Designing a nanobody against a Treponema acetyltransferase

The surface this nanobody covers is a patch of loops, neighbouring strands and the start of a helix on an acetyltransferase (GNAT) domain-containing protein from Treponema. The sequence shown may be just one domain of that protein. None of these binders has been made or assayed, so every structure and every effect on binding is a prediction.

Target: MNHLSVILKSKNLQLRPITESDTDMIVLWRNKEDVRKNFLYREVFTSKIHQTWLKEKVFTGKVVQFIIEIPSINGDFIPIGSVYLRDIDYDNSSAEFGIFIGDESAHSKGIGSESAKLILNYGHTQLGLHRIFLRLIADNVAAYKAYRKAGFITEGIFRDMKKIDGKFIDIMFMSSIVE

Starting nanobody: QVQLQESGGGLVQAGGSLRLSCAASGNTDDINVMGWYRQAPGKERELVASISNLGYIEYADSVKGRFTISRDNAKNTVYLQMNSLKPEDTAVYYCAALVLYTDGDVIIVIGSEQYWGQGTQVTVSS

Modelled complex:
Amino acid sequence: MNHLSVILKSKNLQLRPITESDTDMIVLWRNKEDVRKNFLYREVFTSKIHQTWLKEKVFTGKVVQFIIEIPSINGDFIPIGSVYLRDIDYDNSSAEFGIFIGDESAHSKGIGSESAKLILNYGHTQLGLHRIFLRLIADNVAAYKAYRKAGFITEGIFRDMKKIDGKFIDIMFMSSIVE
Amino acid sequence: QVQLQESGGGLVQAGGSLRLSCAASGNTDDINVMGWYRQAPGKERELVASISNLGYIEYADSVKGRFTISRDNAKNTVYLQMNSLKPEDTAVYYCAALVLYTDGDVIIVIGSEQYWGQGTQVTVSS
């Protein structure tokens, strides 16, 4: 199934397919400290890493990834982040959700929650996914609240699941499950 | 149909402040972005500031740090606080709104339309 041409739209924002031309912007965003602190893996992100991800995961359909854009008053769209479903498993009808907002001025404005709602609806209704889950650092209250608003429900907390900067960190799992 | 009504323009000395207001009426639920453009005599209309429904803000470089846009969603009103005014800020200021038409909660944008107010004069004397 080729999802590279699908645009998901809401009243307030759109999700367009990621392209190779987004690479410099993605690399810039992924290396910002306010973005990096929320990732489970904090190595320096490079264009080569991203282009390998595109070639091996996105363009093969193992990942569905969008650029989050908000409308400008002149009718154009402004890219501000990215949202994706990774490790798509059609045999078990499941995938893992991820998101990052690269534009710092766009944080805490409902963009994360609305983007999550859009991709959840797409994943459940158009990809036929039964279960979409996420992992987050357990004390990240802002992300937790955004995911709850998007319809994710907490499944549990895995104690000391990750070692980040020499410290053991609890990881929370949340999911969206449909009938 | 959206209608935009500006207020708050006038004459002010350089270094002074003004606050513009723009109230939207009509089919306001479809308004996605509101903002301000300005047009000085003999010049093209230019964006000053805009704010989306989600609170994403854009400013022209020439006004950053001096102007602040805000929105009262309950009143469908956008404000432009203009501080440290300069003679080059003299212009007619127009309120603008972008409407995106949608066909449901999960959402097909079926069109867009830009709406304009009549304009309000701001004059900054040296």
């Amino acid at each position: 199934m080729n999802h590279l041409s699908v645009i998901l739209k809401s009243k307030n924002l759109q999700l367009r397919p990621i392209t190779e031309s987004d690479t410099d912007m993605i690399v810039l965003w992924r290396n910002k400290e306010d973005v990096r602190k929320n990732f489970l893996y904090r190595e320096v992100f490079t264009s080569k890493i991203h282009q390998t991800w595109l070639k091996e995961k996105v363009f093969t359909g193992k990942v569905v990834q969008f650029i989050i854009e908000i409308p400008s008053i002149n009718g154009d769209f402004i890219p501000i982040g990215s949202v994706y479903l990774r490790d798509i498993d059609y045999d078990n009808s499941s995938a893992e959700f991820g998101i990052f907002i690269g534009d710092e001025s766009a944080h805490s404005k409902g963009i994360g929650s609305e983007s999550a709602k859009l991709i959840l609806n797409y994943g459940h209704t158009q990809l036929g996914l039964h279960r979409i889950f996420l992992r987050l650092i357990a004390d990240n209250v802002a992300a937790y609240k955004a995911y709850r608003k998007a319809g994710f429900i907490t499944e549990g907390i895995f104690r000391d699941m990750k070692k980040i900067d020499g410290k053991f960190i609890d990881i929370m799992f949340m999911s969206s499950i449909v009938e | 149909q959206v209608q935009l009504q500006e207020s708050g323009g006038g004459l002010v000395q350089a270094g002074g402040s003004l606050r513009l207001s723009c109230a939207a009426s009509g089919n306001t639920d479809d308004i996605n972005v509101m903002g301000w453009y300005r047009q000085a005599p003999g010049k093209e209309r230019e964006l000053v500031a805009s704010i989306s429904n989600l609170g994403y803000i854009e400013y022209a470089d020439s006004v950053k740090g001096r102007f602040t846009i805000s929105r009262d969603n309950a009143k469908n009103t956008v404000y432009l606080q203009m501080n440290s005014l300069k003679p080059e800020d003299t212009a007619v200021y127009y309120c603008a709104a972008l409407v995106l038409y949608t066909d449901g909660d999960v959402i097909i944008v079926i069109g867009s339309e830009q709406y304009w107010g009549q304009g309000t004069q701001v004059t900054v004397s040296s």

Residues are numbered sequentially along each chain, not by an antibody scheme. All mutations are in the binder, and each candidate is compared with the reference, the best design so far. The first reference is the starting nanobody, which has no reliable modelled position on the target.

In what direction, if any, would L54F move binding to the target?

Prediction: Downward. The mutation trades a branched aliphatic side chain in CDR2 for an aromatic ring. Neither version docks convincingly, so contacts cannot explain the drop. The reference keeps Leu54.

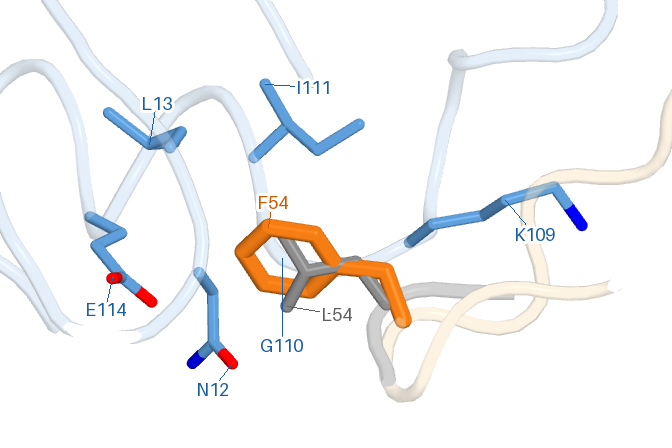
L54F near target Asn12, Leu13 and Ile111, with the old side chain gray, the new one orange and target residues blue. The close-ups each come from a single predicted structure, whose polar contacts are dashed; the text counts only contacts that most of the models share.

For the I107Q candidate, which way does binding change, if at all?

Prediction: Upward; binding improves. The binder now settles into a defined position, where Gln107 in CDR3 grazes target Lys9 and Ser10. A polar amide may suit this polar loop better than isoleucine does, although such light contact hardly explains the gain. I107Q is carried forward.

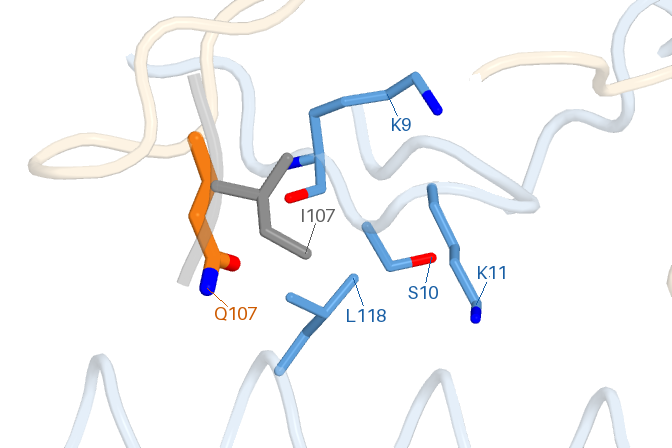
I107Q near target Lys9, Ser10 and Lys11.

Is S50T a gain-of-affinity mutation?

Prediction: No, it reduces affinity. Ser50 in CDR2 rests against target Ile73, and with threonine the binder can no longer be placed reliably. Threonine adds only a methyl group, which suggests there is little spare room here. Ser50 stays.

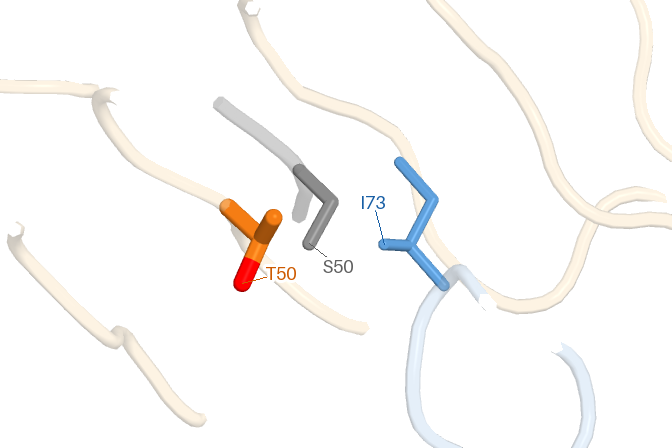
S50T beside target Ile73.

Is the I108V candidate better, worse or the same as the reference at binding the target?

Prediction: About the same. Ile108 in CDR3 only brushes target Lys9, and the shorter valine does likewise. The missing carbon probably contributes little at this edge of the interface. The reference is unchanged.

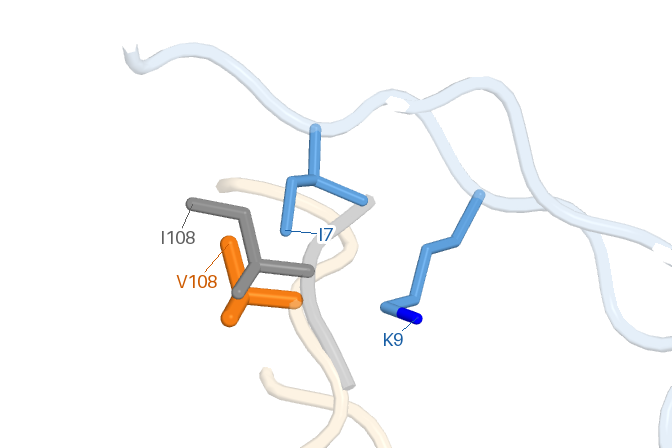
I108V near target Ile7 and Lys9.

Gain, loss or no change from E58N?

Prediction: A large loss. Glu58 in CDR2 hydrogen-bonds to target Ser72 and lies against target Ile78, whereas the asparagine version finds no dependable binding position. Asparagine is shorter and uncharged, so reach or charge may matter in this reference. Glu58 is retained.

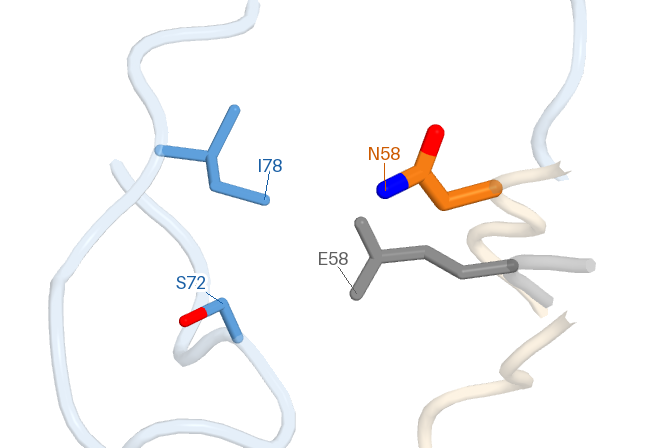
E58N beside target Ser72 and Ile78.

Which way, if any, would V109P move binding?

Prediction: Upward. Val109 in CDR3 leans on target Lys9; proline instead meets target Ser10 and Lys11, while binder Ile108 takes up the contact with Lys9. Proline restricts the backbone and may hold CDR3 in a shape that follows this target loop. The gain comes despite two lost hydrogen bonds, from binder Asn32 to the target Lys11 backbone and from binder Glu58 to target Ser72, so neither appears indispensable. V109P joins the reference.

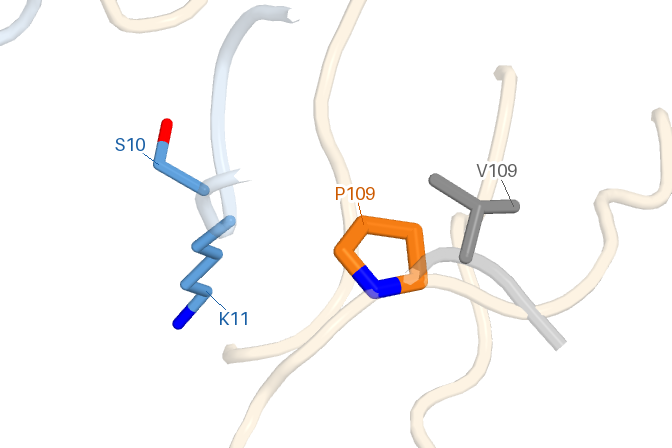
V109P beside target Ser10 and Lys11, with the old binder laid onto the new pose.

For the L98G candidate, what is the direction of any change in binding?

Prediction: Steeply downward. Leu98 in CDR3 sits against target Ile73 and Gly75, and with glycine no convincing complex forms. Removing the side chain probably uncovers the hydrophobic isoleucine and may also loosen the base of CDR3. The reference keeps Leu98.

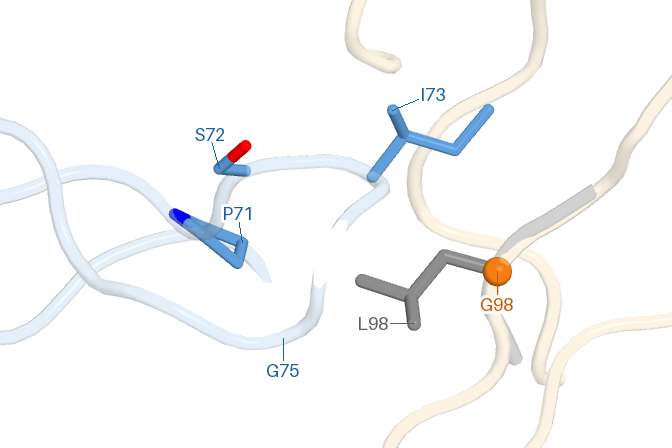
L98G near target Pro71, Ile73 and Gly75.

Does S50R raise affinity?

Prediction: No, it reduces affinity sharply. The contact of binder Ser50 with target Ile73 gives way to an uncertain placement of the whole nanobody. Arginine is long and charged, a poor match for a snug hydrophobic neighbour. Together with the threonine result, this suggests that position 50 needs to be small, and serine remains.

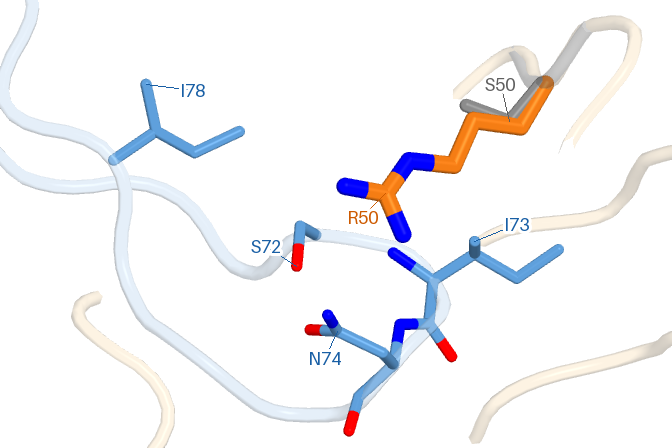
S50R near target Ser72, Ile73 and Ile78, with the candidate laid onto the earlier design's pose.

Does the P109N candidate bind better than the reference, worse or the same?

Prediction: Worse. Binder Pro109 contacts target Ser10 and Lys11, but asparagine falls back to Lys9, as valine did, and binder Ile108 loses its hold on that lysine. The hydrogen bonds from binder Asn32 to the target Lys11 backbone and from binder Glu58 to target Ser72 return without compensating. Loop shape seems to count for more than these bonds, and Pro109 stays.

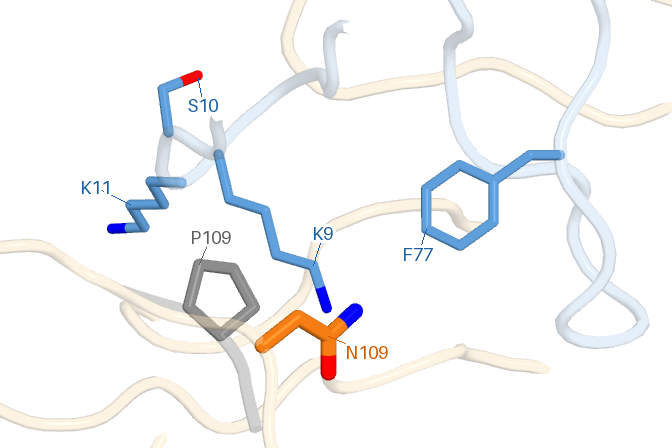
P109N near target Lys9, Ser10 and Lys11.

Gain, loss or no change from N32H, Y56S and E58Q together?

Prediction: A large loss. In the reference, Tyr56 in CDR2 spreads across target Ile70, Ile78, Ile80, Asp103 and Ala106. Asn32 in CDR1 lightly touches target Lys11, Asn12 and Pro71, and binder Glu58 skims target Ser72 and Ile78. The candidate has no trustworthy docked position. Stripping the ring from a cluster of isoleucines is a plausible cause, but the three effects cannot be separated. None of these mutations is kept.

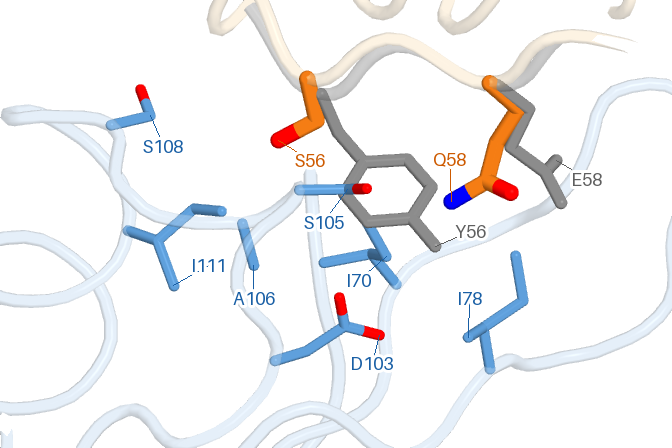
Y56S and E58Q near target Ile70, Ile78, Asp103 and Ala106, with the candidate laid onto the earlier design's pose.

In what direction, if any, would A96Y shift binding?

Prediction: Far downward. Ala96, at the start of CDR3, lies against target Ile73; with tyrosine the binder loses its defined position. A broad, rigid ring probably crowds the space that the isoleucine occupies. Ala96 remains.

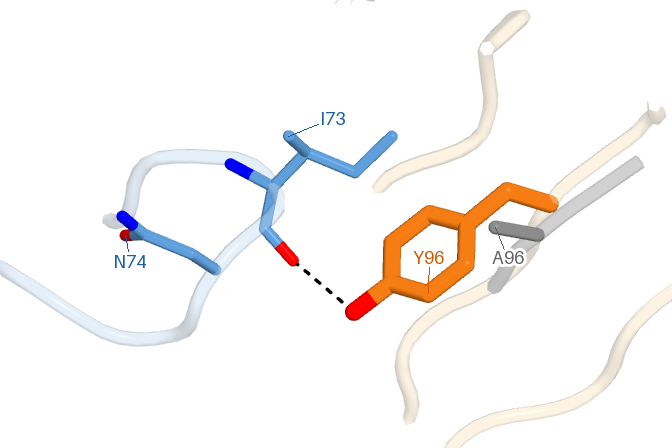
A96Y beside target Ile73 and Asn74.

For the candidate combining L54F, L98Y and V106P, which way does binding change, if at all?

Prediction: Upward. Binder Leu54 contacts target Asn12 and Ile111 and makes a backbone hydrogen bond to target Ser108. Phe54 gives up that bond but extends the packing to target Leu13, Ile70 and Lys109. Binder Tyr98 keeps the contacts with target Ile73 and Gly75 and adds Pro71. Position 106 in CDR3 has no consistent target contact before or after.

Elsewhere, the backbone of binder Asp30 hydrogen-bonds to target Lys11, and binder Asn32 bonds to both the backbone and side chain of that lysine, while binder Pro109 lets go of it. The two rings plausibly cover more nonpolar surface, but no single mutation can take the credit. L54F alone was unfavourable in the starting nanobody, so its value may depend on the rest of the binder. All three are carried forward.

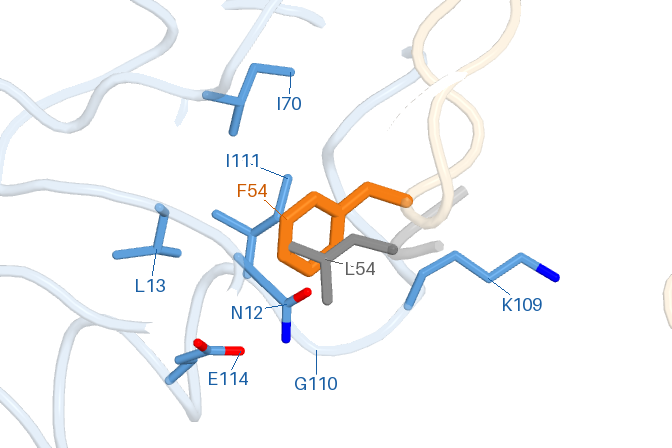
L54F among target Asn12, Leu13, Ile70, Lys109 and Ile111.

Do A96K, Y98L and G104S together increase affinity?

Prediction: No, they reduce it. Binder Ala96 only grazes target Ile73, whereas lysine presses against it and hydrogen-bonds to its backbone. Binder Leu98 retains only Gly75 of the three target residues that tyrosine covered. Position 104 in CDR3 makes no lasting contact as glycine or serine.

The hydrogen bonds from binder Asp30 and Asn32 to target Lys11 disappear. Binder Tyr56 gains a hydrogen bond to target Asp103 and contact with Ala106, and binder Pro109 returns to target Lys11, but these apparently fall short of making up the difference. The reference stands.

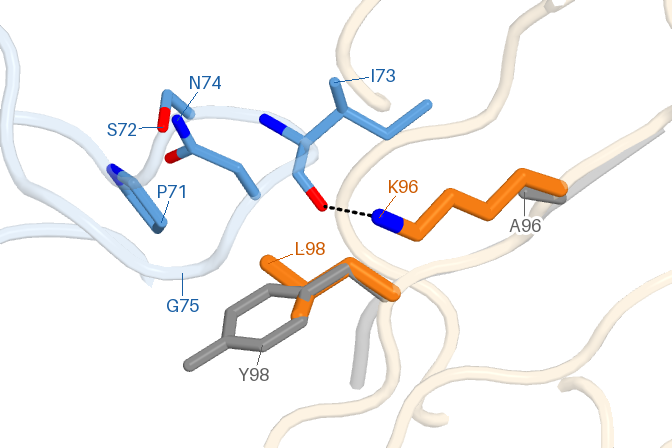
Y98L and A96K near target Pro71, Ile73 and Gly75.

Is the candidate with A96K alone better, worse or the same as the reference for binding?

Prediction: About the same. Lysine again replaces alanine's light touch on target Ile73 with closer packing and a hydrogen bond to its backbone. Binder Gln114 loses its own bond to that backbone, so one bond may simply substitute for another. Unlike tyrosine, flexible lysine can presumably bend to fit. This points to Y98L, G104S or the combination as the source of the previous loss. Ala96 stays.

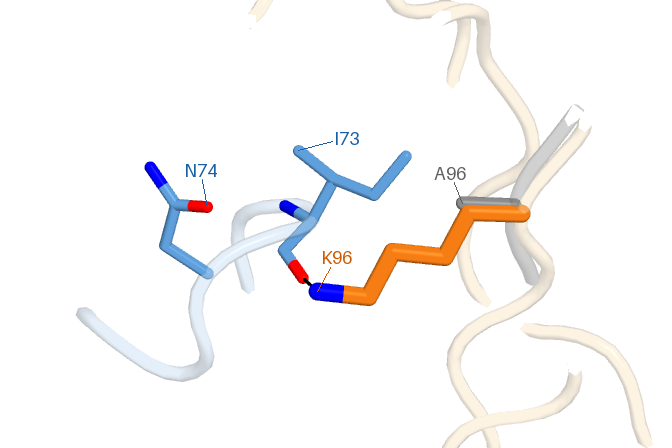
A96K beside target Ile73 and Asn74.

Gain, loss or no change from F54Y, A96G and Y98R together?

Prediction: A large loss. In the reference, binder Phe54 nestles among target Asn12, Leu13, Ile70, Lys109 and Ile111, while binder Ala96 and Tyr98 both touch target Ile73. The candidate cannot be docked with confidence. It adds a hydroxyl at a largely nonpolar site, removes a methyl group and puts a charge in place of a packing ring, and any of these could be responsible. None is adopted.

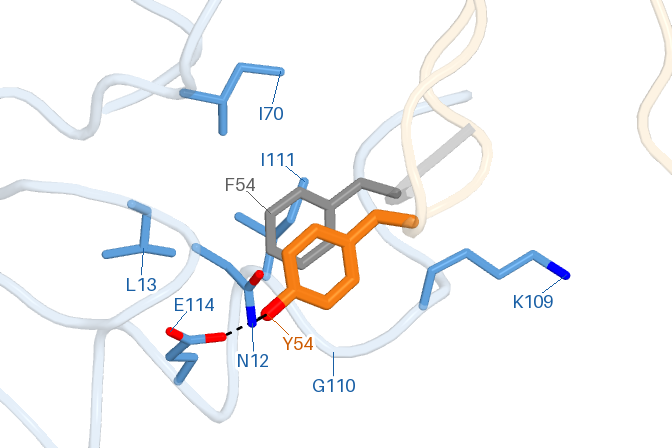
F54Y near target Asn12, Leu13, Ile70 and Ile111.

Which way, if any, would F54D move binding?

Prediction: Sharply downward. Binder Phe54 has hydrophobic partners in target Leu13, Ile70 and Ile111, and with aspartate no settled complex emerges. A short, charged side chain probably cannot cover these residues and is costly to bury, even with target Lys109 nearby. Phe54 is retained.

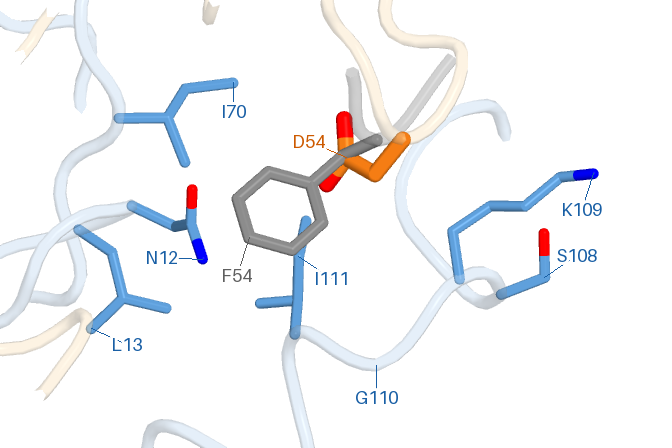
F54D near target Leu13, Ile70, Lys109 and Ile111, with the candidate laid onto the earlier design's pose.

The best design overall carries L54F, L98Y, V106P, I107Q and V109P. It is predicted to bind far better than the starting nanobody, although confidence in its modelled interface is only moderate.

Final nanobody: QVQLQESGGGLVQAGGSLRLSCAASGNTDDINVMGWYRQAPGKERELVASISNFGYIEYADSVKGRFTISRDNAKNTVYLQMNSLKPEDTAVYYCAAYVLYTDGDPQIPIGSEQYWGQGTQVTVSS

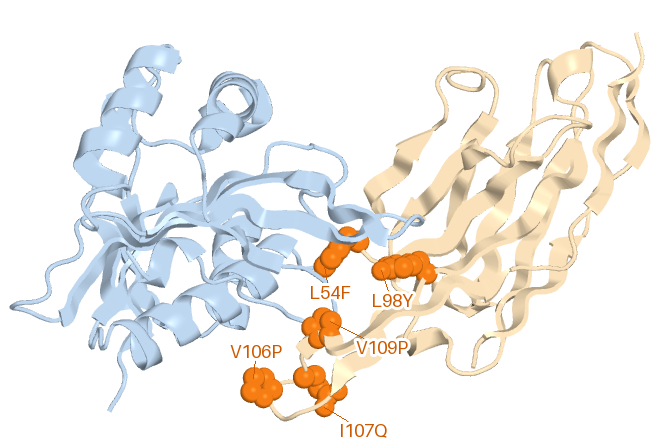
The whole final complex, with the target pale blue, the binder pale orange and side chains that differ from the start as orange spheres.

The predictions favour a binder that closely surrounds target Ile73. Binder Val33, Ser50, Tyr98 and the framework residues Tyr37 and Leu47 all contact it, and binder Gln114 hydrogen-bonds to its backbone. Position 50 does best as a small serine, position 96 accepts alanine or flexible lysine, and position 98 needs a substantial packing side chain.

They also favour hydrophobic cover around target Ile70, supplied in the best design by the rings of binder Phe54 and Tyr56. Along the target loop from Lys9 to Asn12, they favour glutamine at binder position 107, proline at 109 and hydrogen bonds from binder Asp30, Asn32, Asn53 and Leu100. The changes to avoid are enlarging binder position 50, or placing aspartate at 54, asparagine at 58, tyrosine at 96 or glycine at 98.